The target is a protein containing a DUF6935 domain, and the sequence used here may represent just one domain of it. Its binding site combines helical surface with strands and loops, offering positively charged side chains alongside aromatic and small polar ones. The binder is a 72-residue minibinder.

Target sequence: MNLSEFKKLWDKLGTTEEGAIKCYIIGAIEYVNGNDDGEKMCAMTIPKNYLNKKGLLGPSEKYLLTHMKEQPDTPKSYLGGTPENDYAYSYDNDLVVLENKSQRGEKSSKLFIQSGGKDFPTPVRLRKNKHGYWKLFSTGSIATGVKETEDDDF

Starting binder sequence: MTPEERARRVVERARSLPIDEKKEILRQAARNGLPFEALTDAARALGVIDEDEAEDFKYNGKGDVGLLGAVI

This is the structural model for those sequences.
């Protein structure tokens, strides 16, 4: 996915909490798959004041991407990836939101999304900006690691 | 001094401070070697992370102080 295609996706999806989270995850998957634009994709979903002077991720948010690049199954686990399917994913999949655990407000929300590779649902906190886009202000739990794919060689 | 007592003292020092100063004290504690679990507990007690984030980090963070530092 190129940056122009991602911007169209963000304009469509970024007006909901789960759509904004899905866009961050797509940017993370692009990054771990070697697309350098993945950082810019993730930056679109983050509050503007977390960005550096060049409009890119600051050191803390960049660390989360480099951590996921060392464990690339982590972001894939939110879009269909599991240990059983070698973390096969699709951008056509929707996030699994645990609505009974989630809290949605007018300007501030906390969603729990299910990873196919974690035993606990992942908490994500968001705020809606003045233009109606939801921004992720807590992304650390998205980056926590997942179970390894089963293999025969230990 | 145990890591738990060190974390408790960090919380006592920072409890009444603004959020940015709480974060800086937690970063200093990390640099001074406060172990991952105790640092996570201090961050939760100070409200820098919530209880669900703290539990996720303890279970899935694999002791990565750098990962926790990214959210502080």
């Amino acid at each position: 996915m190129n940056l122009s295609e991602f911007k169209k996706l963000w304009d469509k999806l970024g007006t909901t909490e789960e759509g904004a989270i899905k866009c961050y995850i797509i940017g993370a998957i692009e990054y771990v798959n070697g697309n350098d634009d993945g950082e810019k994709m993730c930056a679109m979903t983050i509050p503007k004041n977390y960005l550096n002077k060049k409009g890119l991720l600051g050191p803390s948010e960049k660390y989360l991407l480099t951590h996921m690049k060392e464990q690339p199954d982590t972001p894939k686990s939110y879009l269909g990836g599991t240990p059983e399917n070698d973390y096969a994913y699709s951008y056509d999949n929707d996030l699994v939101v645990l609505e009974n655990k989630s809290q949605r407000g007018e300007k501030s929300s906390k969603l729990f999304i299910q990873s196919g590779g974690k035993d606990f649902p992942t908490p994500v906190r968001l705020r809606k900006n003045k233009h109606g886009y939801w921004k992720l202000f807590s992304t650390g739990s998205i980056a926590t690691g997942v179970k390894e794919t089963e293999d025969d060689d230990f | 001094m145990t890591p738990e007592e060190r974390a408790r003292r960090v919380v006592e020092r920072a409890r009444s401070l603004p959020i940015d100063e709480k974060k800086e004290i937690l970063r200093q504690a990390a640099r001074n070697g406060l172990p991952f679990e105790a640092l996570t507990d201090a961050a939760r007690a100070l409200g820098v992370i919530d209880e669900d984030e703290a539990e996720d980090f303890k279970y899935n963070g694999k002791g990565d102080v750098g990962l926790l530092g990214a959210v502080i």

All structures are computed, and each outcome comes from comparing predicted interfaces rather than from measurement.

At the outset, the binder's fourth helix and the loop before it face the target's Lys110, Lys118, Phe120, Pro123 and Arg125. Its fifth helix lies near the target's Ser60, Leu64 and Gly140. Every change is made in the binder, on the best design so far.

## Step 1: Asp52Glu

After Asp52Glu, the binder is predicted to hold the target about as tightly as the starting design does. Asp52, in the fourth helix, forms a salt bridge with the target's Lys110 and rests against Phe112 and Pro123. Glutamate keeps the bridge and the Phe112 contact, suggesting that either acid can serve here. The change is not kept.

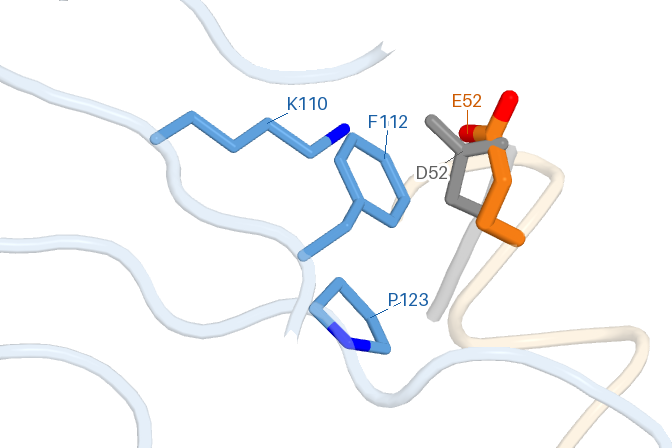
Asp52Glu beside the target's Lys110, Phe112 and Pro123, with the old side chain gray, the new one orange and target residues blue. Dashes in these pictures mark polar contacts in a single prediction; some don't hold up in repeat predictions, and the text doesn't count them.

## Step 2: Asp50Leu/Leu67Ala

The Asp50Leu/Leu67Ala variant is predicted to bind less strongly and is discarded. Asp50, in the loop, pairs with the target's Lys110, while Leu67, in the fifth helix, lies against the target's Thr144. The variant cannot be placed reliably on the target, so its contacts are unknown. Losing the charge, the hydrophobic bulk or both could be responsible.

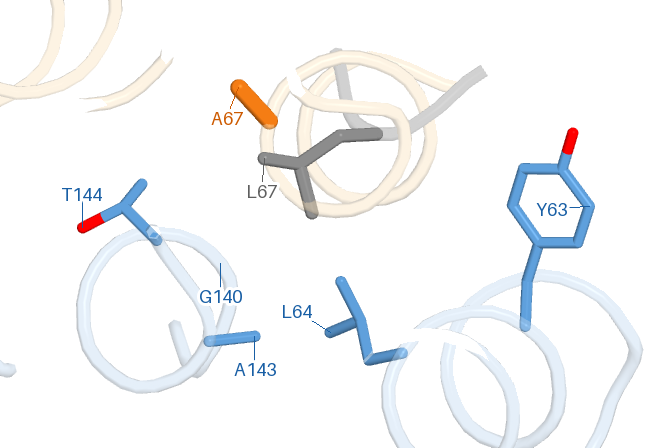
Leu67Ala near the target's Tyr63, Leu64 and Thr144.

## Step 3: Tyr59Lys/Asn60Tyr

Set against the best design so far, Tyr59Lys/Asn60Tyr shows superior predicted binding and is adopted. In the fourth helix, Lys59 touches the target's Phe120 as tyrosine did. Tyr60 retains asparagine's contacts with the target's Lys118 and Thr144 and its backbone hydrogen bond to Gly145. It adds packing against Phe120 and hydrogen bonds to the backbone of Asp119 and Phe120. A ring tipped with a hydroxyl seems well suited to this loop, although the two changes cannot be credited separately.

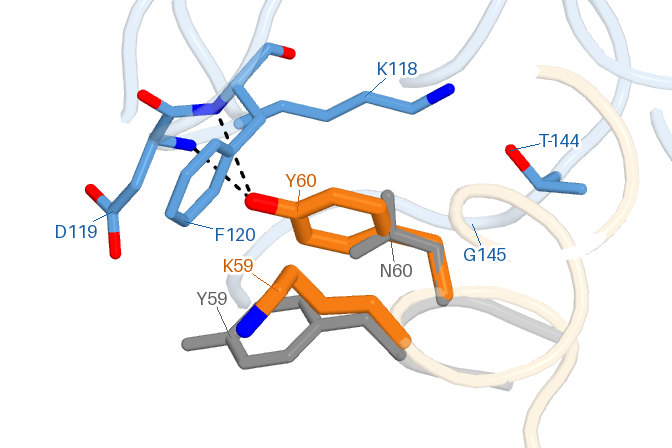
Tyr59Lys/Asn60Tyr with the target's Lys118, Asp119, Phe120, Thr144 and Gly145.

## Step 4: Gly66Asp

Gly66Asp appears beneficial to predicted binding and is carried forward. Gly66, in the fifth helix, only grazes the target's Tyr63, whereas aspartate sits against it. The binder's Ala70 also gains contact with Tyr63 and a backbone hydrogen bond to the target's Ser60, although its Asp64 loses a hydrogen bond to Tyr63. The helix may simply be better seated.

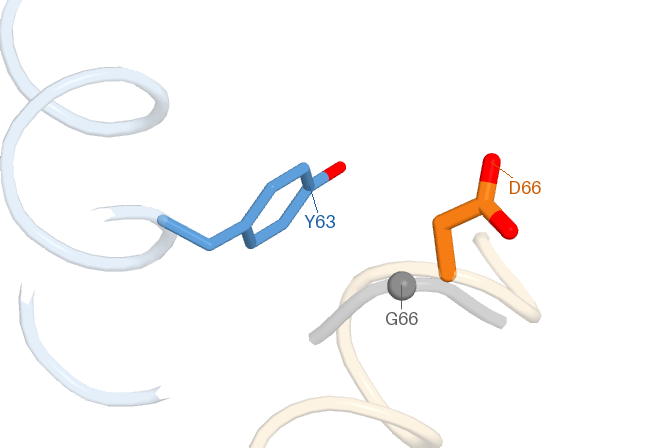
Gly66Asp beside the target's Tyr63.

## Step 5: Asp56Ser/Lys59Gln

With Asp56Ser/Lys59Gln, the modelled binder holds the target far more loosely, and the pair is rejected. Asp56, in the fourth helix, forms a salt bridge with the target's Lys118 and hydrogen bonds with Ser141 and Thr144. Of these bonds, serine keeps only the one to Ser141. Gln59 still touches the target's Phe120, so suspicion falls mainly on position 56.

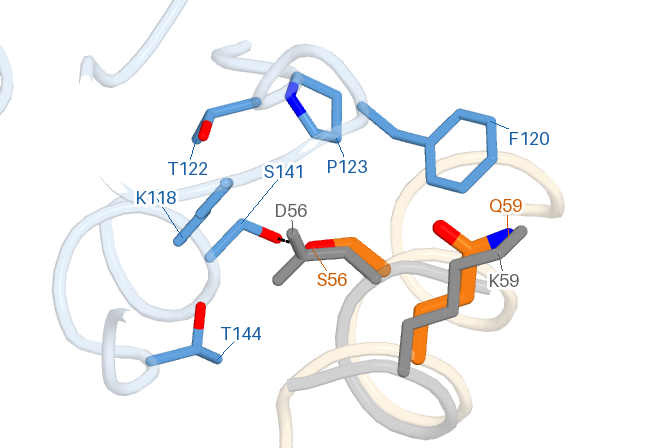
Asp56Ser/Lys59Gln with the target's Lys118, Phe120, Ser141 and Thr144.

## Step 6: Asp20Glu

The Asp20Glu variant is expected to bind about as strongly as the best design so far and is not retained. Position 20 lies in the second helix, where neither acid makes lasting contact with the target.

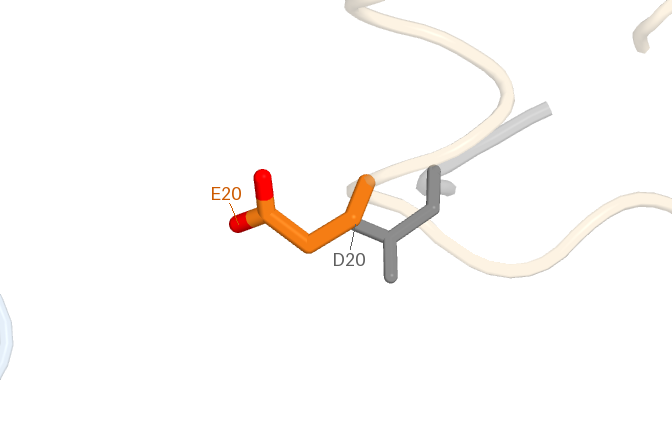
Asp20Glu, with no target residue near enough to show.

## Step 7: Asp56Ala

Compared with the best design so far, Asp56Ala has markedly inferior predicted binding and is dropped. Alanine still touches the target's Pro123 but cannot bond to Lys118, Ser141 or Thr144. Because the change stands alone, it ties the loss to Asp56, most plausibly to its carboxylate.

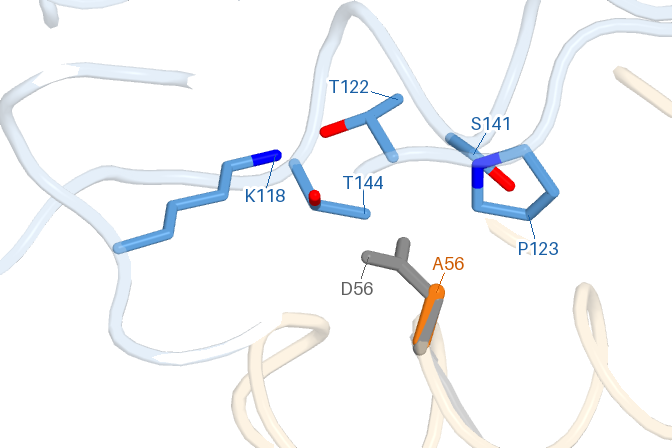
Asp56Ala among the target's Lys118, Pro123, Ser141 and Thr144.

## Step 8: Tyr60Asn/Ala70Met

Tyr60Asn/Ala70Met appears highly detrimental to modelled binding and is set aside. Asn60 touches only the target's Lys118, giving up the Phe120 packing and the hydrogen bonds to Asp119, Phe120 and Gly145. In the fifth helix, Met70 keeps alanine's contact with the target's Tyr63 but loses the backbone bond to Ser60. Either change could contribute.

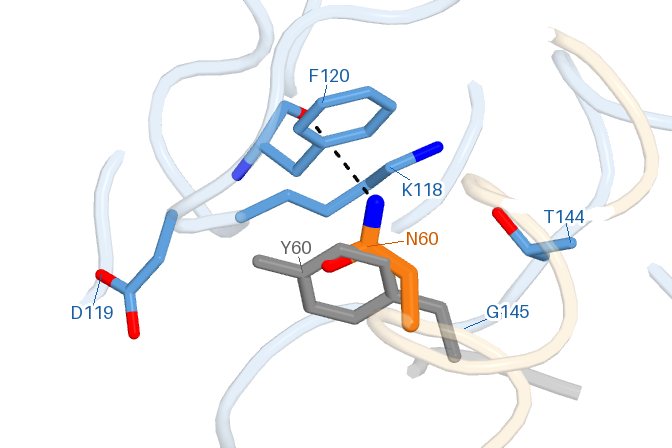
Tyr60Asn with the target's Lys118, Asp119, Phe120 and Gly145.

## Step 9: Gly61Ala

After Gly61Ala, the binder is predicted to grip the target more tightly, and the change is kept. Both residues merely brush the target's Thr144, so contacts do not explain the gain. Alanine may stiffen the loop that follows the fourth helix.

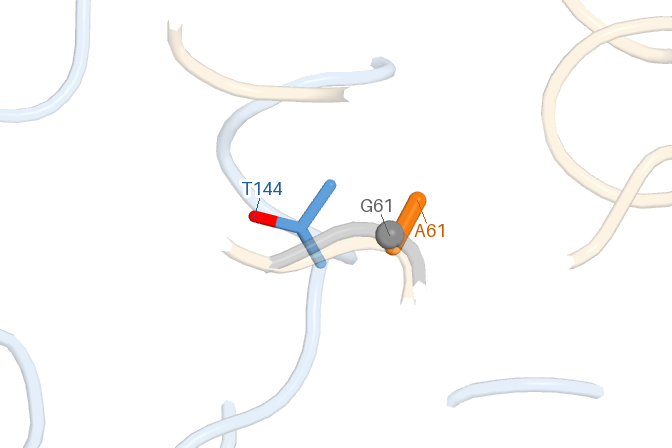
Gly61Ala near the target's Thr144.

## Step 10: Tyr60Met/Asp66Asn

The Tyr60Met/Asp66Asn variant is expected to bind much less strongly and is rejected. Met60 reaches the target's Phe120 but loses the Lys118 contact and tyrosine's hydrogen bonds. Asn66 only skims the target's Tyr63 and His67. Hydrophobic bulk alone may be insufficient at position 60, though the looser contact at 66 could also matter.

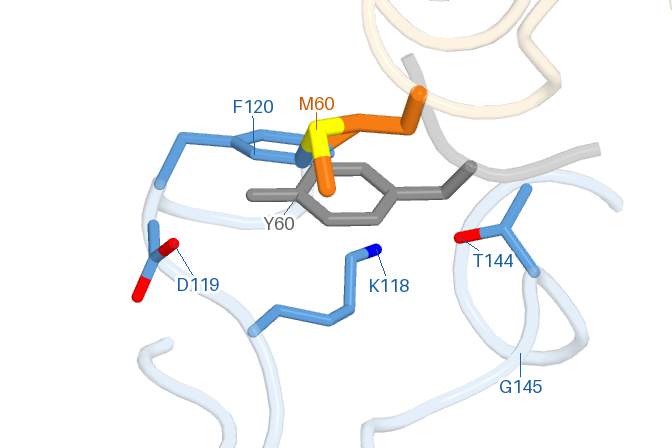
Tyr60Met with the target's Lys118, Asp119, Phe120 and Gly145.

## Step 11: Asp56Glu

Set beside the best design so far, Asp56Glu is far inferior in predicted binding and is discarded. Glutamate preserves the salt bridge to the target's Lys118 and the hydrogen bond to Thr144, but not the bond to Ser141. The binder's Tyr60 also loses its backbone bond to the target's Gly145. Charge is therefore not enough, and the extra methylene probably disturbs a close fit.

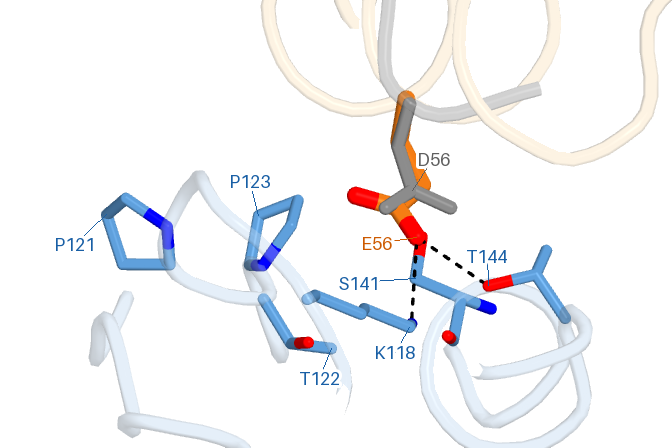
Asp56Glu among the target's Lys118, Pro123, Ser141 and Thr144.

## Step 12: Arg27Lys

Arg27Lys appears inconsequential for predicted binding, and arginine stays. The exchange preserves a positive charge in the second helix, where neither residue steadily engages the target.

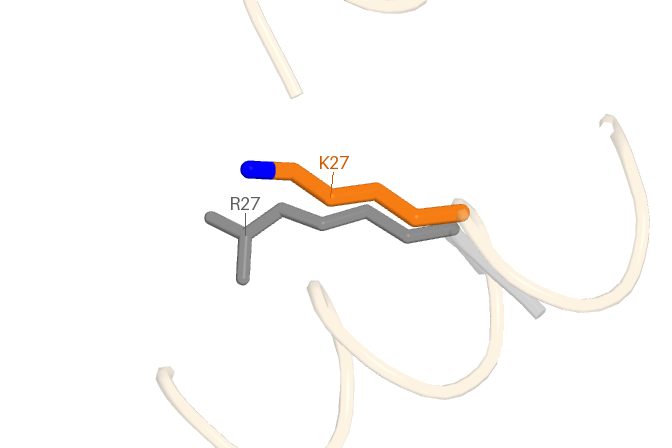
Arg27Lys, with no target residue within drawing distance.

## Step 13: Asp50Tyr/Asp56Ala

After Asp50Tyr/Asp56Ala, the computed hold on the target is much looser, and neither change is kept. By this stage Asp50 bridges both Lys110 and Arg125 of the target, whereas tyrosine only leans on Arg125. The binder's Glu53 loses its own bridge to Arg125, and Ala56 makes only glancing contacts. Since Asp56Ala alone causes a large predicted loss, the cost of Tyr50 remains unresolved.

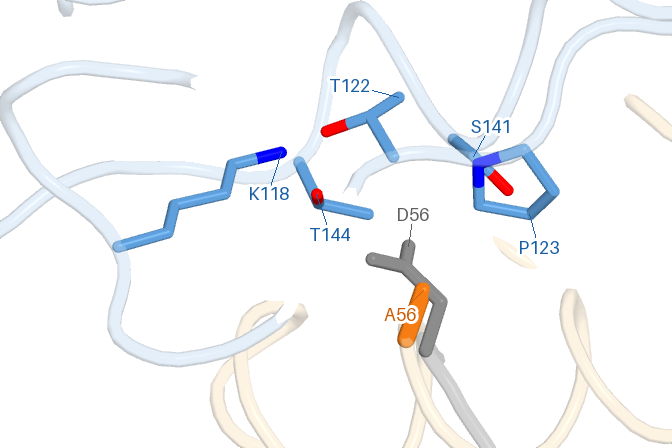
Asp56Ala with the target's Lys118, Pro123, Ser141 and Thr144.

## Step 14: Ala30Lys

The Ala30Lys variant is predicted to bind more strongly and becomes the best design so far. Neither residue at this second-helix position contacts the target consistently, so the contacts offer no explanation.

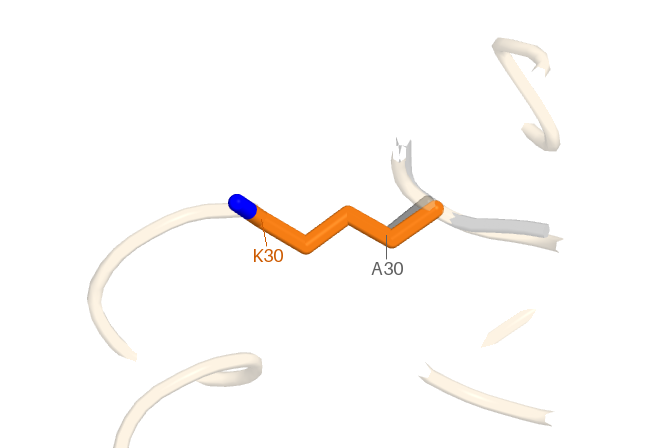
Ala30Lys, with no target residue close enough to appear.

## Step 15: Tyr60Asn/Ala70Met

Tested on the design that now carries Ala61 and Lys30, Tyr60Asn/Ala70Met gives far inferior predicted binding and is again rejected. Asn60 once more touches only the target's Lys118. This time Met70 preserves both the Tyr63 contact and the backbone bond to the target's Ser60, which points toward the missing tyrosine without excluding an effect of methionine.

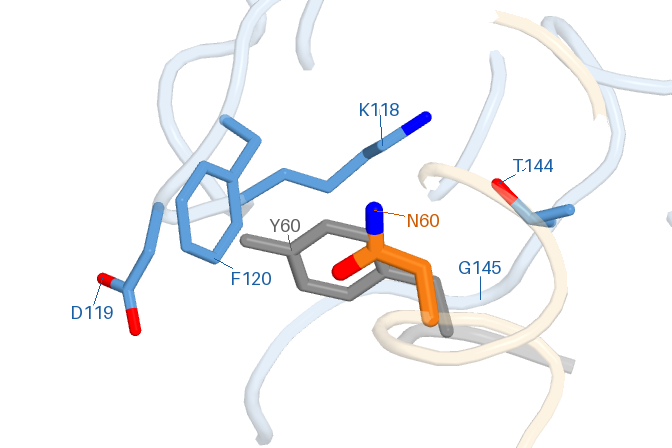
Tyr60Asn beside the target's Lys118, Asp119, Phe120 and Gly145.

## Step 16: Asp50Gln/Val71His

Asp50Gln/Val71His appears very damaging to predicted binding and is dropped. Glutamine replaces the salt bridges with a hydrogen bond to the target's Lys110 and packing against Arg125. In the fifth helix, His71 presses on the target's Gly140, which valine by now scarcely reaches. The lost charge is a plausible cause, but so is the larger, more polar histidine.

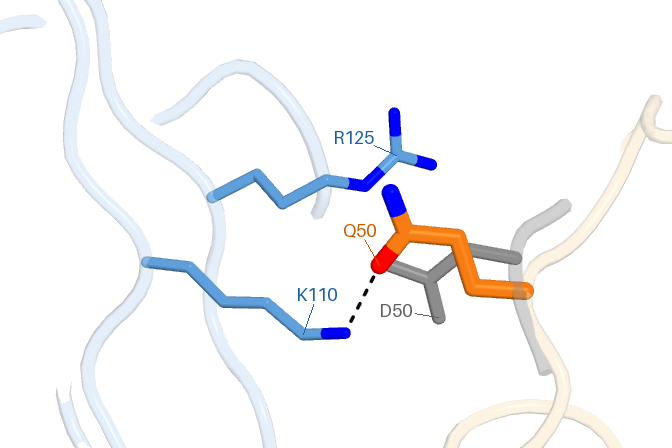
Asp50Gln with the target's Lys110 and Arg125.

## Step 17: Glu53Asp/Lys59Arg

With Glu53Asp/Lys59Arg, the binder is expected to hold the target more tightly, and both changes are adopted. In the fourth helix, Asp53 keeps the salt bridge to the target's Arg125 and moves its hydrogen bond from Ser138 to Ser141, while the binder's Asp56 gives up its bond to that serine. Arg59 lies against the target's Phe120, as lysine did. The shorter acid may fit better, or arginine may suit the aromatic ring; the step does not distinguish them.

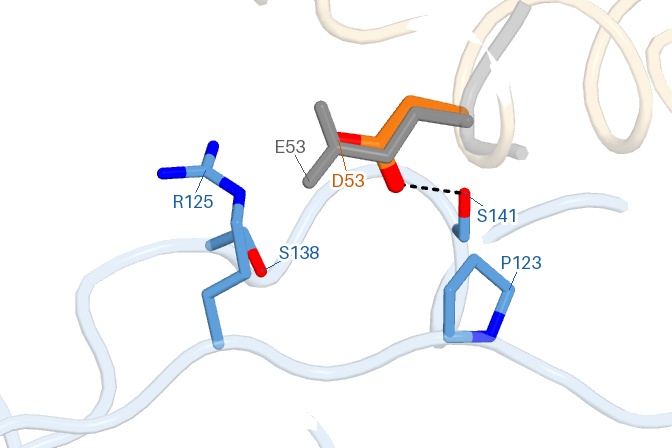
Glu53Asp with the target's Arg125, Ser138 and Ser141.

## What the target favors

The best design overall carries Ala30Lys/Glu53Asp/Tyr59Arg/Asn60Tyr/Gly61Ala/Gly66Asp. Its modelled interface is confident, and its predicted binding is far better than that of the starting design.

Final binder sequence: MTPEERARRVVERARSLPIDEKKEILRQAKRNGLPFEALTDAARALGVIDEDDAEDFKRYAKGDVDLLGAVI

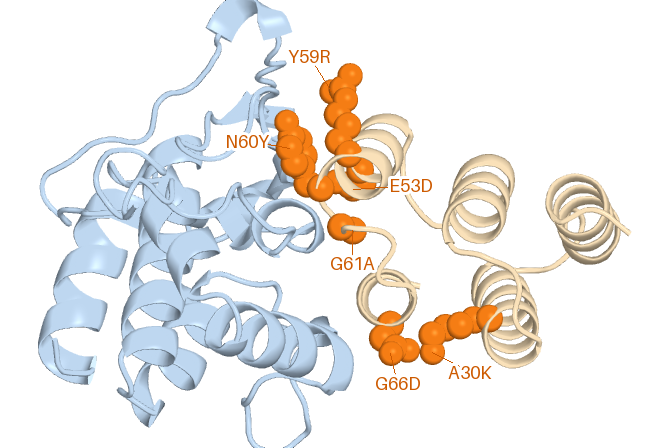
The final complex, with the target pale blue, the binder pale orange and side chains that differ from the start as orange spheres.

The predictions favor a row of binder acids facing the target's basic residues: Asp50 with Lys110 and Arg125, aspartate or glutamate at 52 with Lys110, Asp53 with Arg125, and Asp56 with Lys118. The evidence is clearest at 56, where both the charge and the short reach of aspartate seem necessary.

They also favor tyrosine at binder position 60, packing against the target's Phe120 while bonding to that loop's backbone, with a long side chain such as arginine at 59. The binder's Phe57, Leu67 and Ala70 supply nonpolar contacts around the target's Gly140, Thr144 and Tyr63, though none is varied alone. Asp66, Ala61 and Lys30 each improve predicted binding despite little or no steady contact in the final model.

The changes to avoid are shortening or lengthening Asp56 and, on the weaker evidence of paired changes, neutralizing Asp50 or replacing Tyr60.